Reshaping a small binder for a cell division cycle protein 27 homolog

The starting design is a 66-residue minibinder, two helices joined by a loop, modelled against the cell division cycle protein 27 homolog from Tylenchina. The target sequence may represent just one domain of that protein.

Target: MARVYGTTSVEEALGYLRKVSAVNPNDPFTLHAIGRQLYAISEYEDARSYFQKAEDVKNGFSASNLYYLGSCLHKTGNIEDAAECLKKALMLPARNTVDHKGKASARKLLVGIGVCEDEIAAIEHVDSKYETKSSKRT

Starting binder: SVREALRRFLALVRALLEMLEMMEDSDEEDEEAREQARYSLMQLMELAMEAYRELIREIKEEARRQ

This is the structural model for those sequences.
Amino acid sequence: MARVYGTTSVEEALGYLRKVSAVNPNDPFTLHAIGRQLYAISEYEDARSYFQKAEDVKNGFSASNLYYLGSCLHKTGNIEDAAECLKKALMLPARNTVDHKGKASARKLLVGIGVCEDEIAAIEHVDSKYETKSSKRT
Amino acid sequence: SVREALRRFLALVRALLEMLEMMEDSDEEDEEAREQARYSLMQLMELAMEAYRELIREIKEEARRQ
């Protein structure tokens, strides 16, 4: 039994998102949304292209976007490039809850790639909105 | 059909929700980037409203068959 309904739903969403992107091509959020739809159906090379376009339009606009870009690189076997991209995601401030979740996912993936947790902690931007000050500064 | 119209509407709603989550940023956001995103969001809203009206038409057509 084919899963035509799930595939068709994503294809229709892509059509609408592409129409919007054509009218407003300098909007990195729409490019990211297209990437997310392609990611959801495991089209990782195409998704990577859109996440990259979003980053190119506005560098550093979203740590979540860099997480997804790095995830696509990892899923397509580009482990070294994935690690570099995921580290860039961690260096950005989390501007919203989506970025915070994306940075957590990036951290987890970097550990899975074999990057030492001490190295990750050394490069990660500390987001005071999501951090408590109760730890000792000793 | 009603099912197809519903699927299109729900796909647009999901796309809208994803964009709204990313636009939650309250800190030092670039005014130009926010304006770009708001324009795209309005375009998506127009498409969603059209899909909703189509869904209502399909429901009425199915009910008319008695």

Every structure and every effect on binding described here is computed, not measured.

Along the binder's first helix, Arg7, Arg8, Ala11, Leu12 and Ala15 lie against the target between Tyr5 and Leu17. Binder Glu18 hydrogen-bonds to target Gln37, and binder Met19 and Met22 rest on target Phe29. In the loop, binder Asp30 forms a salt bridge with target Lys58. On the second helix, binder Ser40 hydrogen-bonds to target Asn24, Asp27 and Thr30, while binder Gln43, Leu44 and Leu47 cover target Tyr16, Leu17 and Val20.

Each round edits the current lead, the best binder so far, and is judged against it.

Round 1. Does binding survive Ser26→Asp and Ser40→Asp intact? Prediction: no, it weakens sharply. The variant cannot be placed on the target with confidence, so only the old contacts offer clues. Binder Ser26 just grazes target Arg95, but binder Ser40 bonds to a polar cluster that includes target Asp27. An aspartate there would plausibly be repelled, though the two edits are not tested apart. Both are dropped.

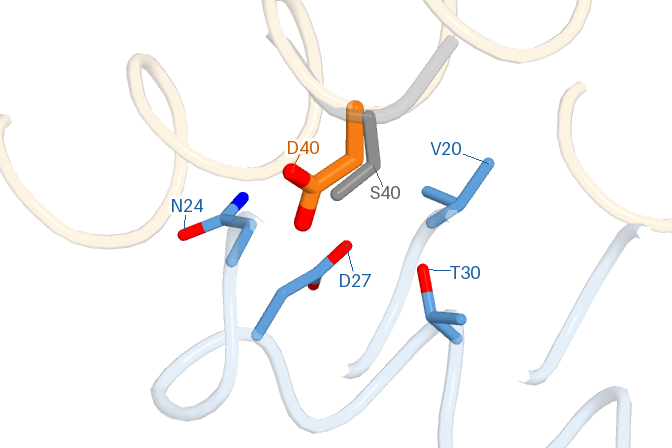
Ser40→Asp laid onto the earlier pose, with the old side chain gray, the new one orange, and target Val20, Asn24, Asp27 and Thr30 blue. The close-ups each come from a single predicted structure, whose polar contacts are dashed; the description keeps to bonds found in a majority of the models.

Round 2. True or false: with Glu18→Gln and Leu44→Ile, the binder no longer binds as well as the current lead? Prediction: true, it binds less well. Binder Gln18 keeps the hydrogen bond to target Gln37 and adds contact with target Arg36. Binder Ile44 keeps target Val20 but loses target Leu17. Isoleucine branches closer to the backbone than leucine, a shape that may fit this patch poorly. The lead stands.

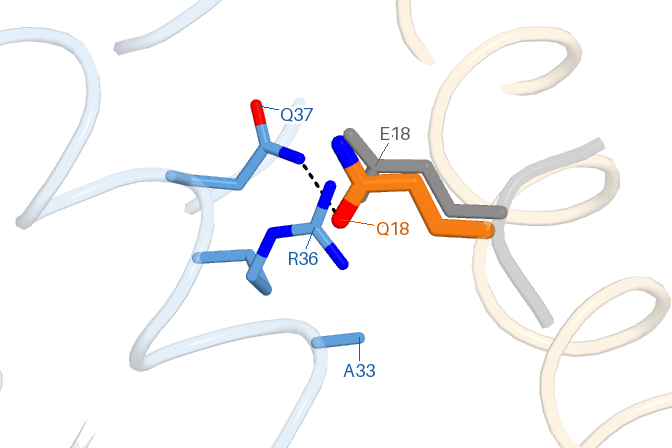
Glu18→Gln beside target Ala33, Arg36 and Gln37.

Round 3. Hypothetically, would Gln36→Asn and Leu44→Ile make this binder worse at binding the target or better? Prediction: worse. In the lead, binder Gln36 hydrogen-bonds to target Asn24 and leans on target Asp27, but the variant gives no reliable pose to compare. Leu44→Ile now features in two setbacks, which casts suspicion on it without proving the case. Neither edit is kept.

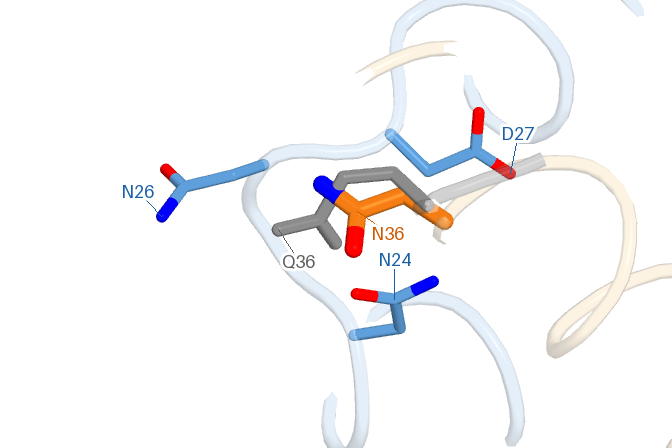
Gln36→Asn with target Asn24, Asn26 and Asp27.

Round 4. Are Met22→Leu and Ala33→Ile worth making? Prediction: not for binding, as little change is expected. Binder Leu22 preserves the contacts with target Phe29 and His32 and the backbone hydrogen bond to target Asn96. Binder Ile33 reaches target Pro28 and Lys58, where alanine only brushed target Phe29. Some contact is lost at binder Arg7 and Ala11, perhaps offsetting that addition. The starting design remains the lead.

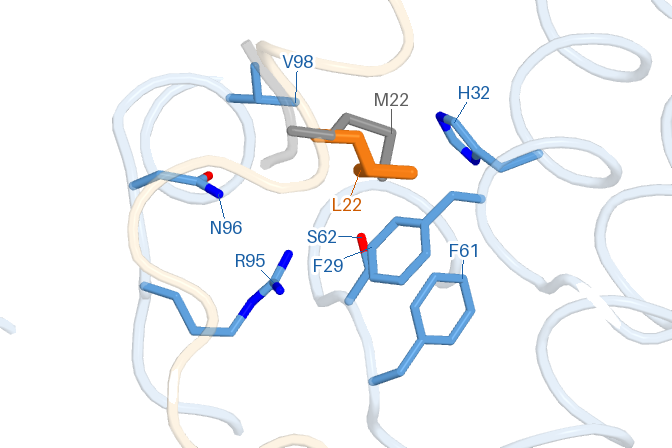
Met22→Leu among target Phe29, His32, Phe61 and Asn96.

Round 5. Does binding come through Ala37→Val and Ser40→Lys intact? Prediction: no, it falls a long way. No dependable pose emerges. In the lead, binder Ala37 sits against target Phe29 and binder Ser40 in the polar cluster, so larger side chains may lack room. Both charges at position 40 have now accompanied large losses, hinting that serine's size and hydroxyl matter. The pair is discarded.

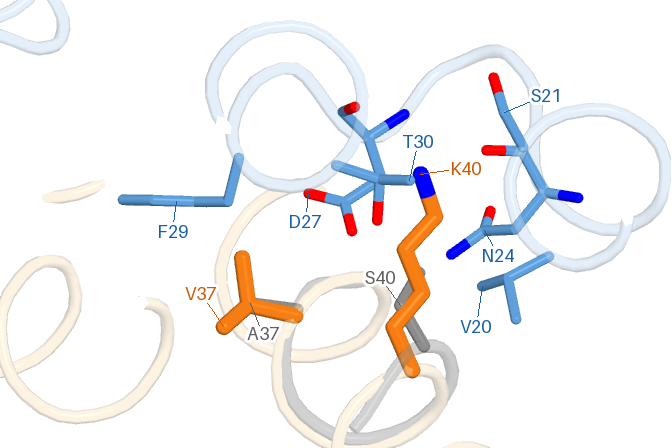
Ser40→Lys and Ala37→Val laid onto the earlier pose, near target Asn24, Asp27, Phe29 and Thr30.

Round 6. True or false: with Ser26→Tyr and Ala33→Ile, binding falls short of the current lead's? Prediction: false, it binds better now. Where serine hardly reached target Arg95, binder Tyr26 lies against target Phe29, Phe61 and Arg95 and hydrogen-bonds to the backbone of Phe61. Binder Ile33 meets target Pro28, Phe29, Lys58 and Phe61, and binder Glu24 and Asp27 gain backbone hydrogen bonds to target Asn96 and Arg95, respectively.

Tyrosine offers this aromatic patch both a ring and a hydroxyl. Since Ala33→Ile brought no gain alongside Met22→Leu, the tyrosine probably matters, alone or in partnership with the isoleucine. Both edits enter the lead.

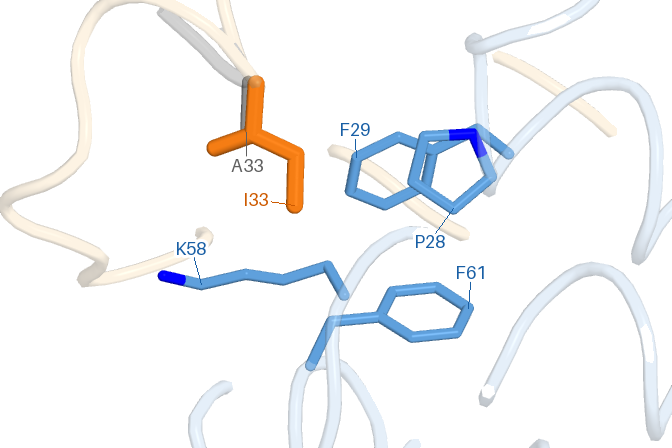
Ala33→Ile with target Pro28, Phe29, Lys58 and Phe61.

Round 7. Would Glu18→Asn and Gln43→Ile make binding worse or better? Prediction: neither. Binder position 18 only skims target Gln37 before and after. Binder Ile43 keeps target Val20 and adds target Val23, while binder Glu21 loses touch with target Val98. Extra hydrophobic contact need not bring a predicted gain, and the lead is unchanged.

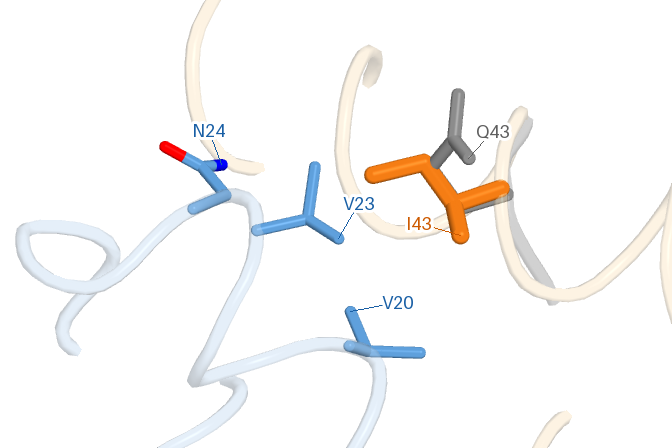
Gln43→Ile beside target Val20, Val23 and Asn24.

Round 8. Thinking about Arg8→Leu and Asp30→Arg: worth it? Prediction: probably not, as binding is expected to fall steeply. Binder Leu8 rests on target Glu12, which arginine only grazed, and binder Arg7 loses its salt bridge to that glutamate. Binder Arg30 gives up the salt bridge with target Lys58 and brings positive charge close to target Arg95. Repulsion is a plausible cause, though either edit could contribute. Both are set aside.

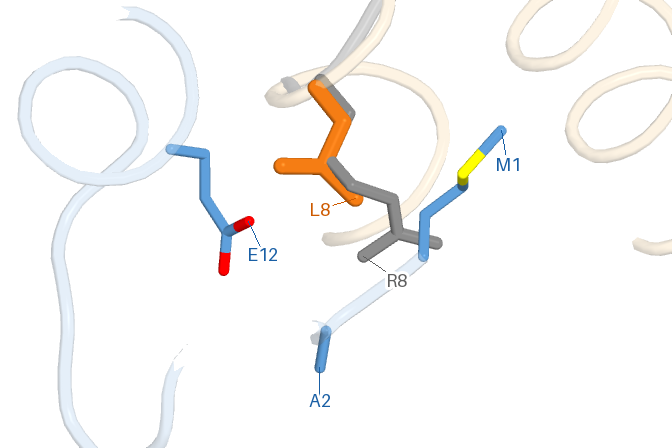
Arg8→Leu near target Met1, Ala2 and Glu12, with the old binder laid onto the new pose.

Round 9. Does binding survive Glu18→Met and Leu44→Trp intact? Prediction: no, it weakens greatly. Binder Met18 settles against target Ala33 and Arg36. Binder Trp44 retains target Leu17 and Val20, reaches target Ala33 and hydrogen-bonds to target Thr30. Yet binder Ala11, Ala15 and Asp27 all lose contacts, so the bulky ring may be displacing other parts of the interface. The lead stays as it is.

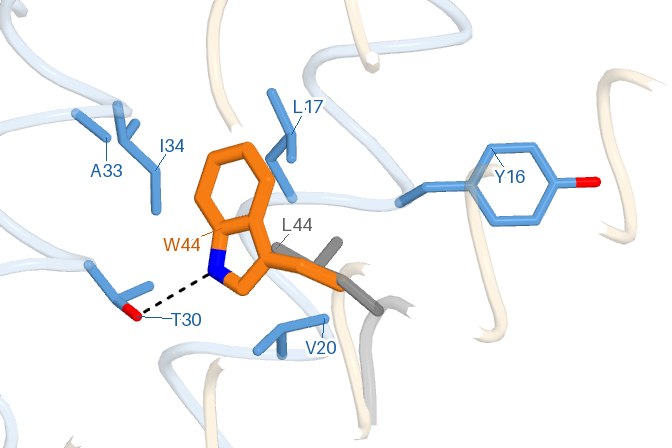
Leu44→Trp among target Leu17, Val20, Thr30 and Ala33.

Round 10. True or false: Ala37→Lys and Gln43→His leave the binder weaker than the current lead? Prediction: true, it binds far less well. The new residues still touch target Phe29 and Val20, respectively, but binder Arg7 loses its salt bridge to target Glu12 and binder Asp27 lets go of target Arg95. The local contacts do not explain so large a drop, although a long, charged lysine may sit badly on the aromatic ring. Neither edit goes forward.

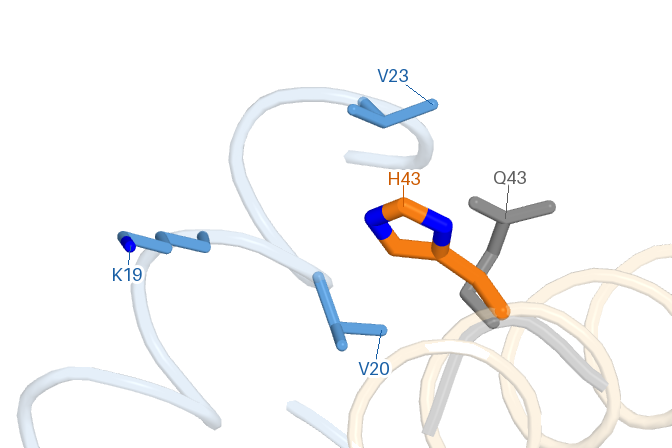
Gln43→His with target Lys19, Val20 and Val23.

Round 11. Hypothetically, would Leu12→Ala and Leu47→Met make binding worse or better? Prediction: better. Binder Leu47 was scarcely touching the target, whereas flexible Met47 lies across target Tyr16, Lys19 and Val20. Binder Ala12 still meets target Tyr16, which gains a backbone hydrogen bond with binder Arg8 and contact with binder Leu44. Trimming one neighbor and lengthening another may seat the tyrosine better between the helices. The two edits join the lead together.

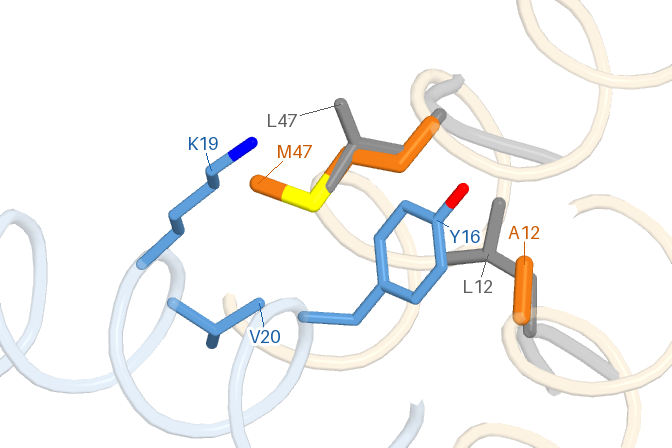
Leu47→Met and Leu12→Ala around target Tyr16, Lys19 and Val20.

Round 12. Is it worth trying Arg8→Ala and Tyr39→Lys? Prediction: not for binding, which should stay about level. Binder Ala8 keeps the hydrogen bond to target Tyr16, since a backbone bond needs no arginine side chain. Binder Lys39 only brushes target Asn24, where tyrosine made fuller contact. Neither original side chain seems essential, but the lead keeps both.

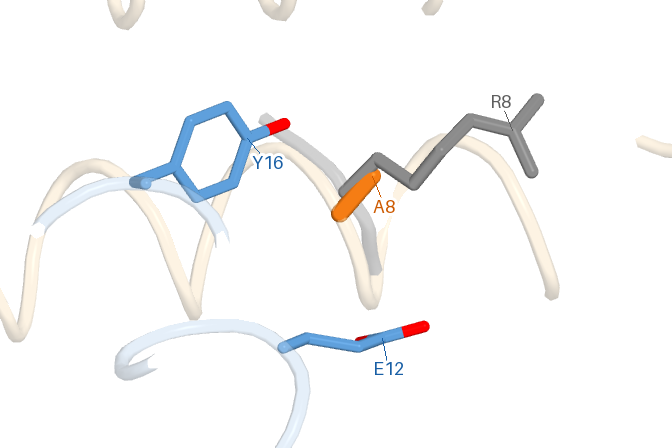
Arg8→Ala beside target Glu12 and Tyr16.

Round 13. Does binding survive Met19→His and Met22→Leu intact? Prediction: yes, intact and about the same. Binder His19 keeps contact with target Phe29 and Thr30 and adds hydrogen bonds to target Asp27 and Thr30. Binder Leu22 extends its contacts to target Phe61, Ser62 and Val98. Polar groups must shed water to pair up, which may cancel the benefit of the new bonds. The edits are not adopted.

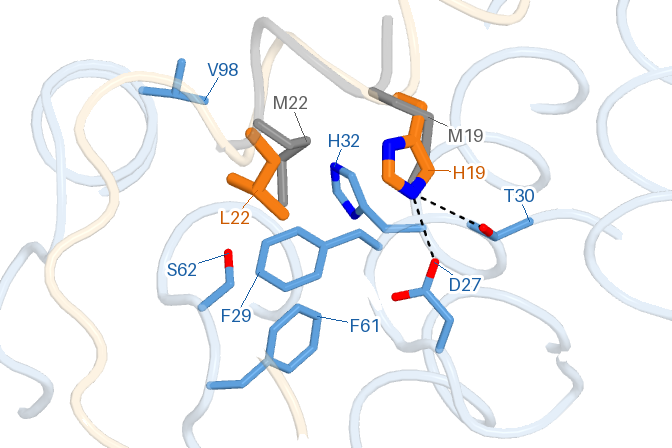
Met22→Leu and Met19→His among target Asp27, Phe29, Thr30, His32 and Phe61.

Round 14. True or false: with Gln36→Ser and Leu44→Met, the binder no longer matches the current lead? Prediction: false, it binds about as well. Binder Ser36 maintains the hydrogen bonds to target Asn24 and adds one to target Asp27. Binder Met44 covers target Tyr16 and Val20 as leucine did, while binder Met19 loses target Phe29 and Thr30. The replacements appear to do their predecessors' jobs, and the lead stands.

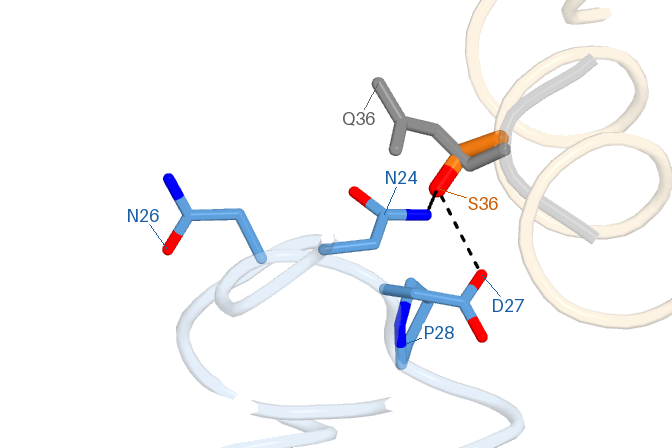
Gln36→Ser with target Asn24, Asn26, Asp27 and Pro28.

Round 15. Would Met19→Arg and Gln36→Ser leave this binder worse at binding or better? Prediction: worse. Binder Arg19 gains a salt bridge with target Asp27 and a hydrogen bond to target Thr30, but binder Ser40 loses its own bond to that threonine. Binder Ser36 still bonds to target Asn24 and was tolerated in the previous round, so arginine intruding on the polar cluster is the likelier cause. Both edits are dropped.

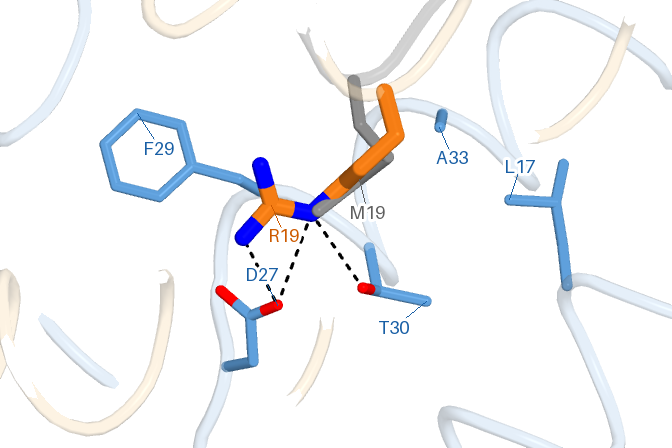
Met19→Arg near target Asp27, Phe29 and Thr30.

Round 16. Thinking about Asp30→His and Ser40→Gly: worth it? Prediction: probably not, since binding is expected to fall. Binder His30 trades the salt bridge with target Lys58 for a hydrogen bond to target Arg95, which loses its contacts with binder Asp27 and Glu28. Binder Gly40, lacking a hydroxyl, forfeits the bonds to target Asn24, Asp27 and Thr30. Either change could be responsible, and neither is kept.

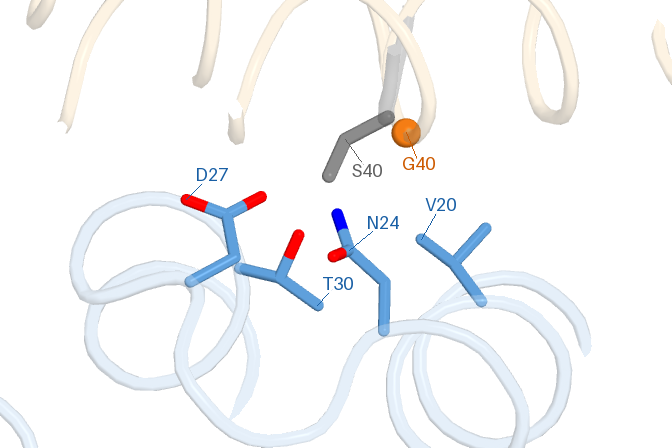
Ser40→Gly with target Val20, Asn24, Asp27 and Thr30.

Round 17. Does binding withstand Glu28→Lys and Asp30→Asn? Prediction: yes, essentially unchanged. Binder Lys28 makes no lasting contact, ending the salt bridge with target Arg95, and binder Asn30 loses the one with target Lys58. Binder Asp27 forms a new bridge to target Arg95, perhaps compensating. The old bridges look dispensable, which points toward Ser40→Gly in the previous loss. The lead is retained.

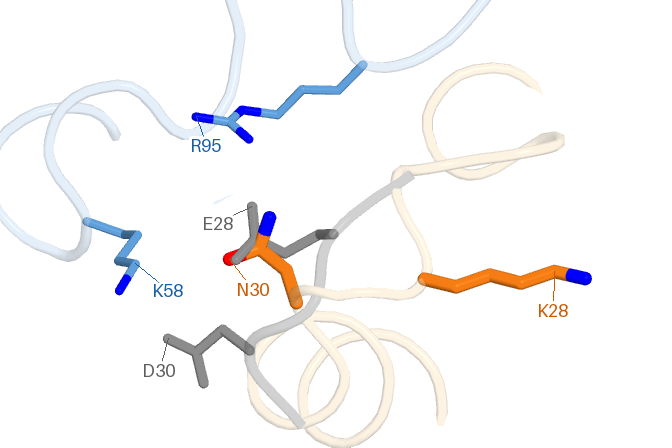
Asp30→Asn and Glu28→Lys with target Lys58 and Arg95.

Round 18. True or false: with Ala15→Leu and Asp25→Gly, the binder no longer binds as well as the current lead? Prediction: false, it binds better. Binder Leu15 spans target Ala13, Tyr16 and Leu17, where alanine reached only Leu17. Binder Ala11 and Met19 give up some contact, while binder Tyr26 regains target Phe61. Binder Gly25, like the aspartate before it, hardly meets the target. Leucine may fill a hydrophobic gap and glycine may relax the loop, but their shares cannot be separated. Both are carried forward.

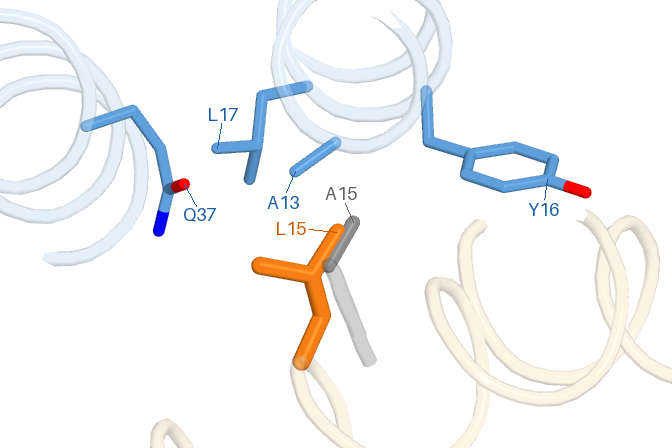
Ala15→Leu among target Ala13, Tyr16, Leu17 and Gln37.

That design is the best overall, carrying Leu12→Ala, Ala15→Leu, Asp25→Gly, Ser26→Tyr, Ala33→Ile and Leu47→Met. It is predicted to bind far better than the starting design, and its interface is modelled with confidence.

Final binder: SVREALRRFLAAVRLLLEMLEMMEGYDEEDEEIREQARYSLMQLMEMAMEAYRELIREIKEEARRQ

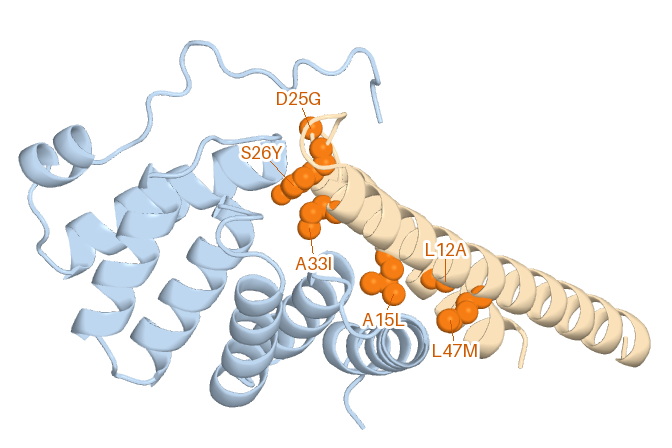
The whole final complex, target pale blue and binder pale orange, with side chains that differ from the start as orange spheres.

The predictions favor a binder that covers two hydrophobic patches and preserves the polar cluster between them. Around target Tyr16, Leu17 and Val20, they favor binder Leu15, small Ala12 paired with flexible Met47, and leucine or methionine at position 44. Around target Pro28, Phe29 and Phe61, they favor aromatic binder Tyr26 with Ile33, supported by Met19, methionine or leucine at 22, and small Ala37. In between, binder Ser40 offers a compact hydroxyl to target Asn24, Asp27 and Thr30, with binder glutamine or serine at 36 bonding alongside.

With the caution that every edit was tested as part of a pair, the predictions argue against replacing binder Ser40, enlarging binder Ala37, putting isoleucine or tryptophan at binder position 44, or placing arginine at binder position 19 or 30. They lean toward well-fitted hydrophobic and aromatic side chains over extra salt bridges or sheer bulk.